The target was a flavodoxin-like fold domain-containing protein from Actinomycetota.

Target sequence: MKTLVMQAHPLDESFSTALLQAVRQTLESSGISPTVIRLAQGEEPDLSRANFEHVIAVCPTWWGSPPAILLDWLQRTLAPYVDGNQPASCSPLRLVRRLSVVTSHGSSRLINRLQGEPGRQTWSRVVVPCCHPEVKFEWISLYKIDRSTPEQRATFLDDVSSRFTSGRVPA

Starting design, a 78-residue minibinder: GVYRMFDEFVERLLPLYQTIDSPLFMRRVEDVGDQLSDVMNETGDPAEFAELVRRFARALRDELGLDVTAIEEFLAAN

No binding was measured in this work: the structures were computed, and every effect on binding was inferred from how a structure prediction model judged the modelled interface.

The first round applied S37D to the starting design, which served as the first working design. Ser37 sat on the binder's second helix and made only slight contact with the target's Arg109. Binding by the S37D variant was predicted to surpass that of the working design, and the edit was carried forward. In the model, Asp37 lay against the target's Ser108 and Lys144, and its side chain hydrogen-bonded to the backbone of Arg109. The likely reason is that a negative charge suits a surface rich in lysine and arginine.

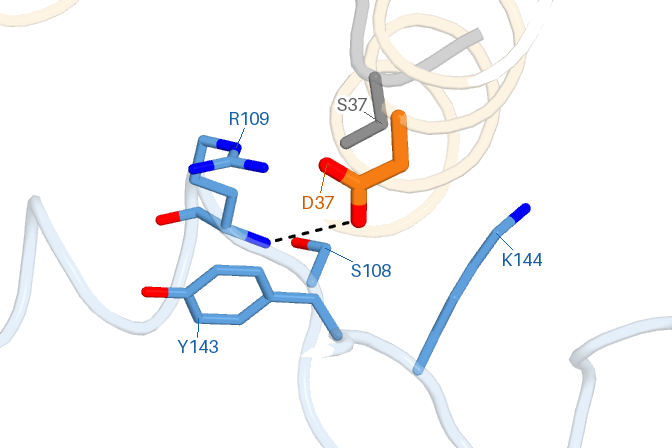
S37D in close-up, with the old side chain in gray, the new one in orange and the target's Ser108, Arg109, Tyr143 and Lys144 in blue. Only one of the repeated predictions is pictured each time, with dashes for its possible hydrogen bonds; a bond that most other predictions lack is treated as absent in the text.

The second round tested L52V on the third helix, where Leu52 had no steady contact with the target. The edit was predicted to leave binding unchanged, and the working design was kept. Val52 made no steady contact either, so a small change between two hydrophobic residues away from the interface probably had little to act on.

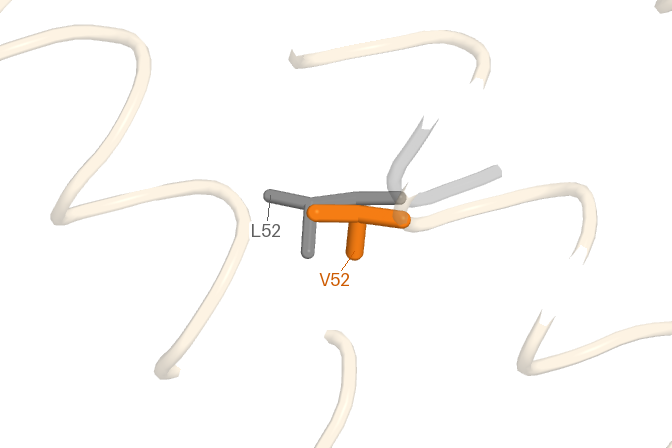
L52V in close-up, where no target residue is close enough to be drawn.

The next edit was D38S, on the second helix. Asp38 formed a salt bridge with the target's Lys144 and a hydrogen bond with its Gln152. Put simply, D38S was predicted to make the binder stick to the target less tightly, and it was not adopted. Ser38 kept no steady contact with the target. The binder's Asp34 gained a salt bridge with Lys144, but this apparently did not make up for the loss. Serine is polar but uncharged, so it could not replace the salt bridge.

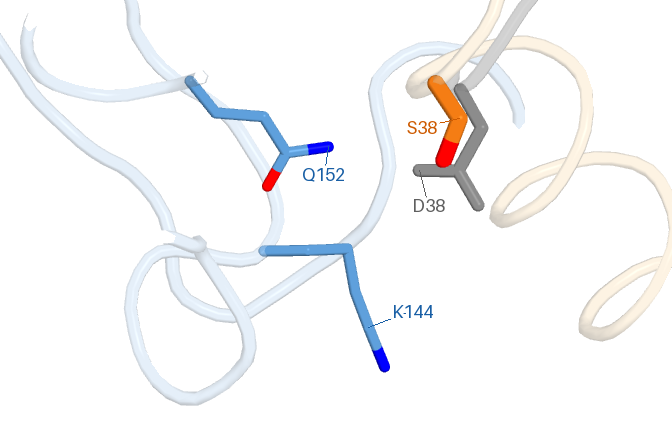
D38S in close-up, with the target's Lys144 and Gln152.

Y17M followed, on the first helix. Tyr17 rested against the target's Leu114 and Gln115 and hydrogen-bonded to Gln115. Binding by the Y17M variant was predicted to trail that of the working design, which therefore stood. Met17 still covered Leu114 but no longer reached Gln115. Methionine has neither an aromatic ring nor a hydroxyl group, and the loss of one or both probably accounts for the result.

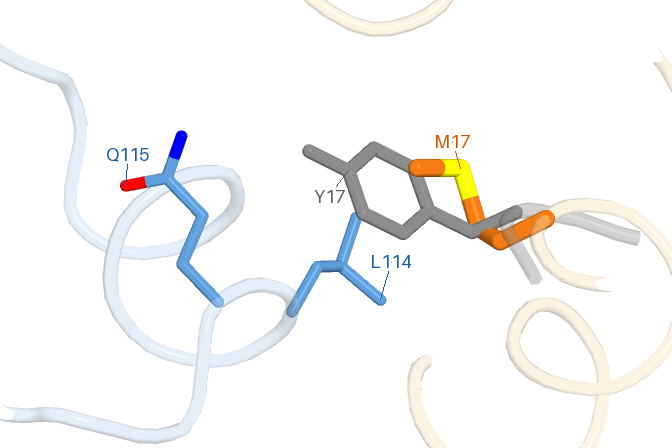
Y17M in close-up, with the target's Leu114 and Gln115.

In the round after that, E30V altered the second helix, where Glu30 lay against the target's Ile111. This edit was not expected to change binding, and Glu30 was retained. Val30 made only slight contact with Ile111. Elsewhere in the model, the hydrogen bond from Tyr17 to Gln115 and the one from the backbone of Asp34 to Lys144 both disappeared, without a predicted cost. Glu30 formed no salt bridge or hydrogen bond with the target, which may be why its charge was dispensable.

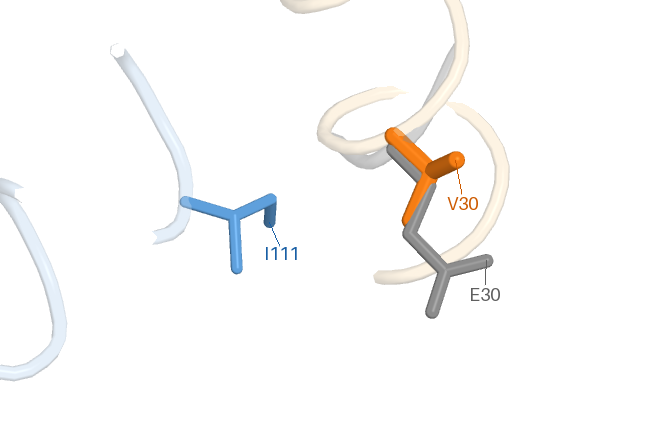
E30V in close-up, with the target's Ile111.

L13W returned to the first helix. Leu13 was in contact with two target leucines, Leu110 and Leu114. Put simply, L13W was predicted to make the binder stick to the target far less tightly, and Leu13 stayed. Trp13 touched Leu110 but not Leu114, and Tyr17 lost its contacts with Leu114 and Gln115. New contacts by the binder's Tyr3, Met26 and Glu42 did not offset this. Tryptophan is much larger than leucine, and its bulk probably disturbed the neighboring packing.

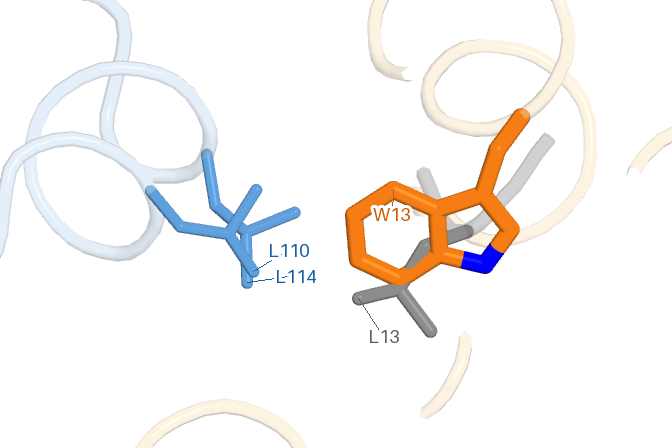
L13W in close-up, with the target's Leu110 and Leu114.

The following round tried L66V, in a loop of the binder where Leu66 had no steady contact with the target. Binding by the L66V variant was predicted to resemble that of the working design, which was left as it was. Val66 also made no steady contact, in keeping with a mild edit outside the interface.

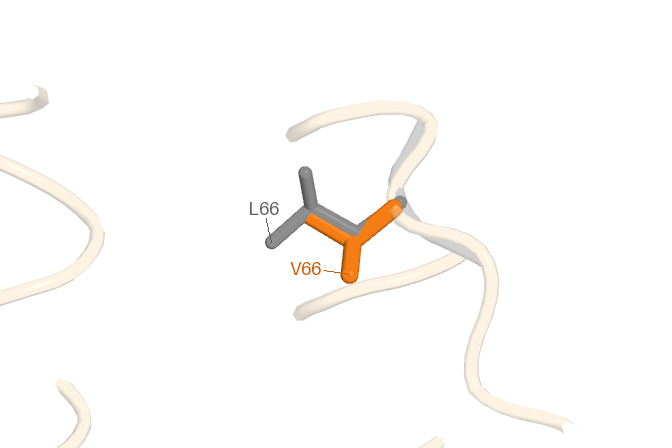
L66V in close-up, where no target residue is close enough to be drawn.

Position 38 was then revisited with D38W. As before, Asp38 in the working design held the target's Lys144 by a salt bridge and Gln152 by a hydrogen bond. The edit was predicted to hurt binding and was set aside. Trp38 had no steady contact with the target. Asp34 gained a salt bridge with Lys144 but lost its salt bridge with Arg147. Serine and tryptophan differ greatly in size yet both lack a negative charge, which points to the charge of Asp38 as the feature that mattered.

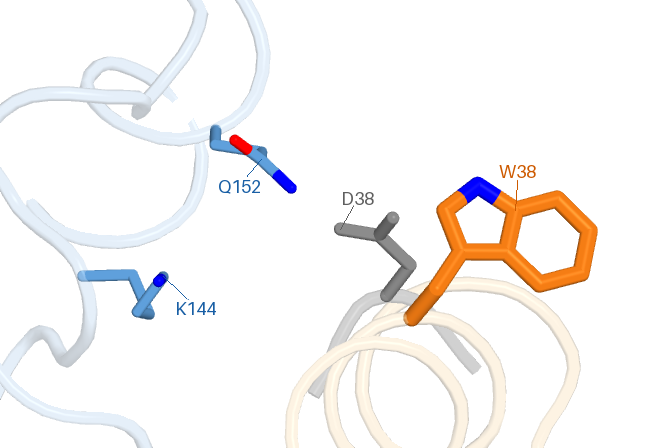
D38W in close-up, with the target's Lys144 and Gln152.

D37M tested the residue introduced in the first round. Asp37 touched the target's Ser108 and Lys144 and hydrogen-bonded to the backbone of Arg109. Put simply, D37M was predicted to make the binder stick to the target less tightly, so Asp37 remained. Met37 kept only the contact with Lys144, and the neighboring salt bridge between Asp38 and Lys144 was also lost. A methionine side chain is uncharged and a poor hydrogen-bonding partner, so it probably could not do the work of aspartate beside these basic residues.

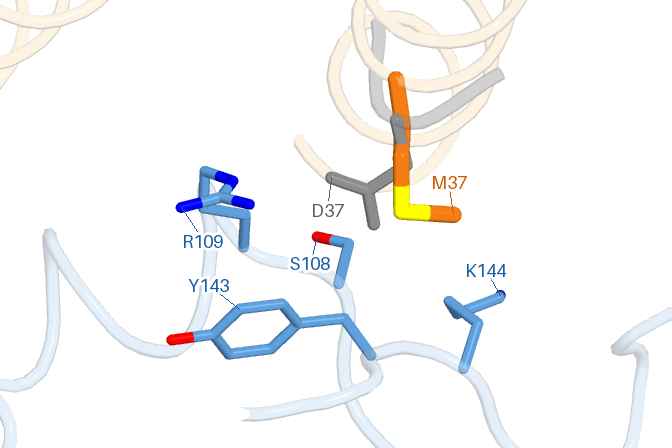
D37M in close-up, with the target's Ser108, Arg109, Tyr143 and Lys144.

N41D came next, one helical turn further along. Asn41 made only slight contact with the target's Arg109. Binding by the N41D variant was predicted to surpass that of the working design, and the edit was carried forward alongside S37D. Asp41 formed a salt bridge with Arg109, and Asp37 now lay against the same arginine. Asparagine and aspartate are nearly the same size, so the added negative charge is the likely source of the gain.

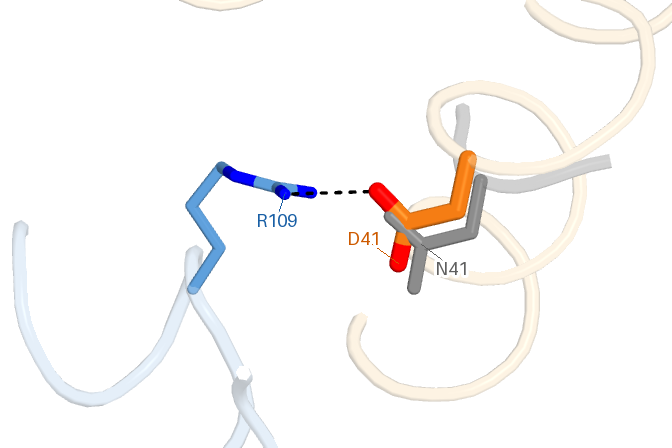
N41D in close-up, with the target's Arg109.

The neighboring residue was edited in M40K. Met40 lay against the target's Arg109. The edit was predicted to hurt binding, and Met40 was kept. Lys40 still touched Arg109, but this placed two positive charges close together, and the hydrogen bond between the binder's Glu42 and the target's Gln152 was lost. Repulsion between the like charges is the probable cause.

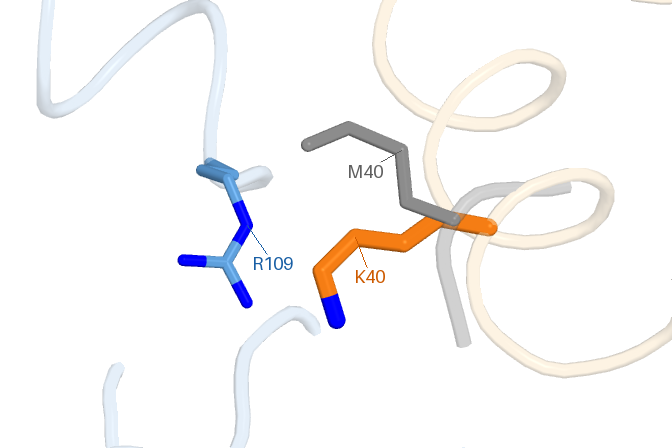
M40K in close-up, with the target's Arg109.

E30Y gave position 30 a second test. Glu30 rested on the target's Ile111. Put simply, E30Y was predicted to make the binder stick to the target just as before, and it was not carried forward. Tyr30 also rested on Ile111. Together with the valine variant, this suggests that the site tolerates side chains of quite different size and polarity.

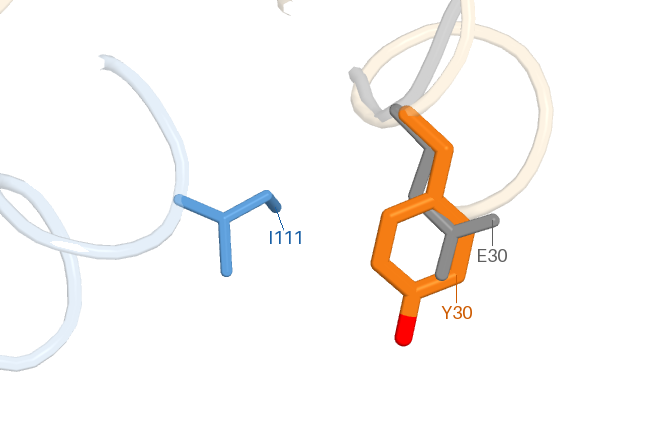
E30Y in close-up, with the target's Ile111.

F6Y changed the first helix at Phe6, which was in contact with the target's Arg109, Leu110 and Arg113. Binding by the F6Y variant was predicted to trail that of the working design by a large margin, and Phe6 was retained. Tyr6 gained a hydrogen bond to the backbone of Leu110 but lost contact with Arg113. Further off, Met40 no longer touched Arg109, and both Asp38 and Glu42 lost their hydrogen bonds to Gln152. The added hydroxyl group may have fitted poorly where a plain aromatic ring had been, though the contacts alone do not prove it.

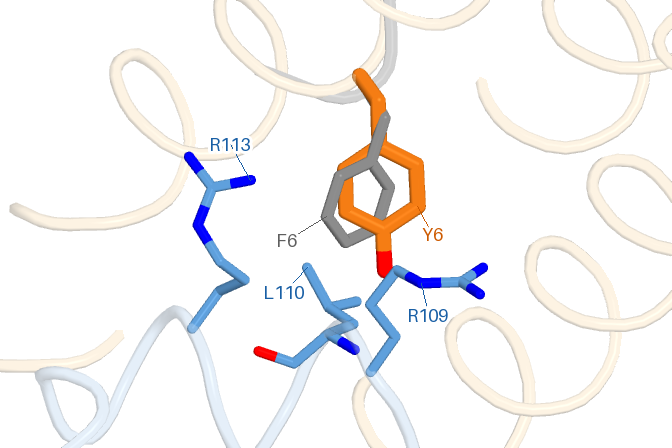
F6Y in close-up, with the target's Arg109, Leu110 and Arg113.

F9I was made on the same helix, where Phe9 lay against the target's Leu110. The edit was not expected to change binding, and the working design stood. Ile9 had no steady contact with the target. The contact made by Phe9 therefore seems to have contributed little, perhaps because other binder residues also covered Leu110.

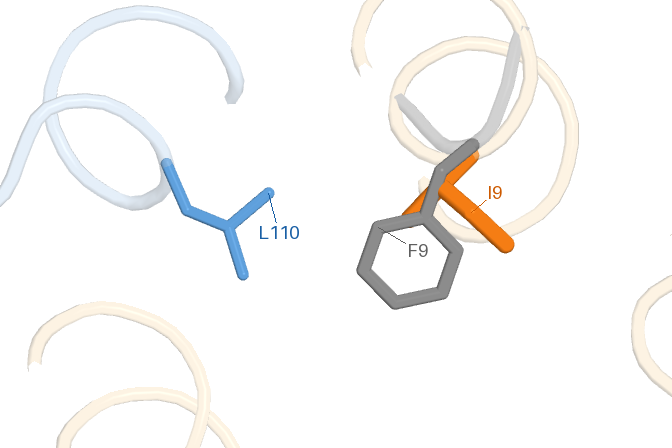
F9I in close-up, with the target's Leu110.

L14K placed a charged residue where Leu14 had rested against the target's Leu114. Put simply, L14K was predicted to make the binder stick to the target no more and no less tightly, and Leu14 was kept. Lys14 made only slight contact with Leu114, which suggests that this hydrophobic contact was not essential.

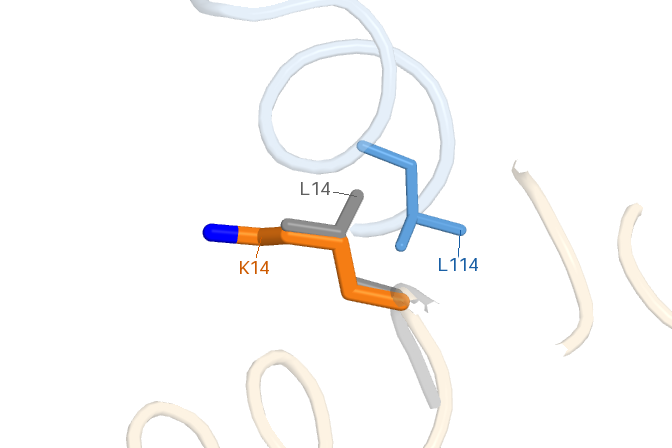
L14K in close-up, with the target's Leu114.

F9L tried another aliphatic residue in place of Phe9 and its contact with the target's Leu110. Binding by the F9L variant was predicted to resemble that of the working design, and the edit was not adopted. Leu9, like Ile9, had no steady contact with the target, so an aromatic ring again appeared unnecessary here.

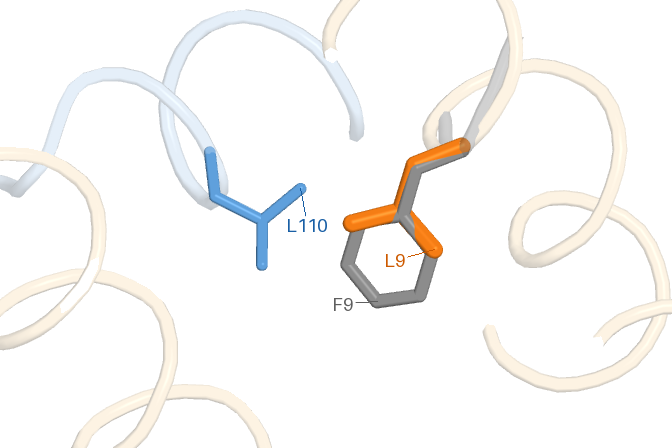
F9L in close-up, with the target's Leu110.

L14Y replaced Leu14, still in contact with the target's Leu114, with a larger aromatic residue. The edit was predicted to make no difference to binding, and the working design was unchanged. Tyr14 also lay against Leu114. As lysine had been tolerated too, the position seems undemanding.

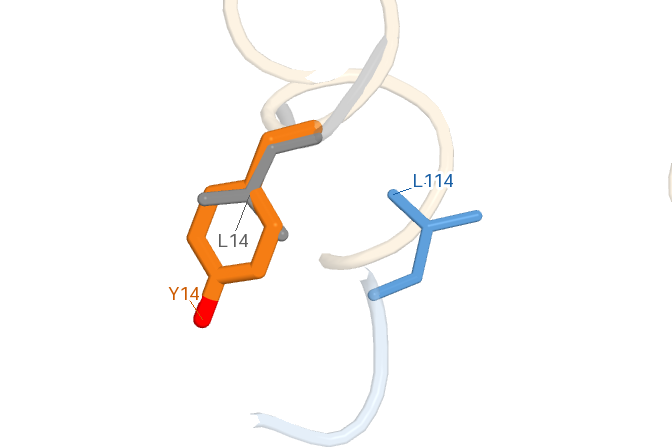
L14Y in close-up, with the target's Leu114.

The best design overall was thus the starting sequence with S37D and N41D, predicted to bind far better than the starting design.

Final design: GVYRMFDEFVERLLPLYQTIDSPLFMRRVEDVGDQLDDVMDETGDPAEFAELVRRFARALRDELGLDVTAIEEFLAAN

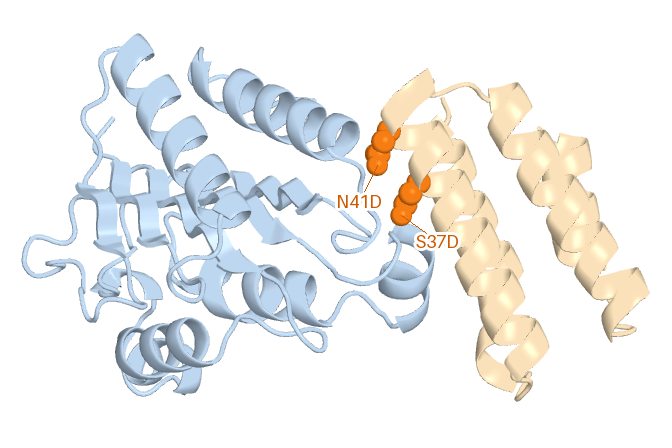
The whole final complex, with the target in pale blue, the binder in pale orange and the side chains that differ from the starting design as orange spheres.

Taken together, the predictions favor a binder that sets acidic side chains against the target's basic patch and a compact hydrophobic surface against its leucines. On the second helix, aspartate was preferred at positions 37, 38 and 41, facing Arg109 and Lys144; uncharged replacements at 37 and 38 were predicted to weaken binding. Position 40 favored methionine, and a positive charge beside Arg109 is best avoided. On the first helix, position 6 favored phenylalanine over tyrosine, position 13 leucine over the bulkier tryptophan, and position 17 tyrosine over methionine, although which feature of the tyrosine mattered remains unclear. Positions 9, 14 and 30 touched the target yet tolerated the changes tried, so contact alone did not mark a residue as important. Positions 52 and 66, away from the interface, offered nothing with the mild edits tested. Asp7, Val10, Val29 and Asp34 also met the target in the final model, but they were never varied, so their importance remains open.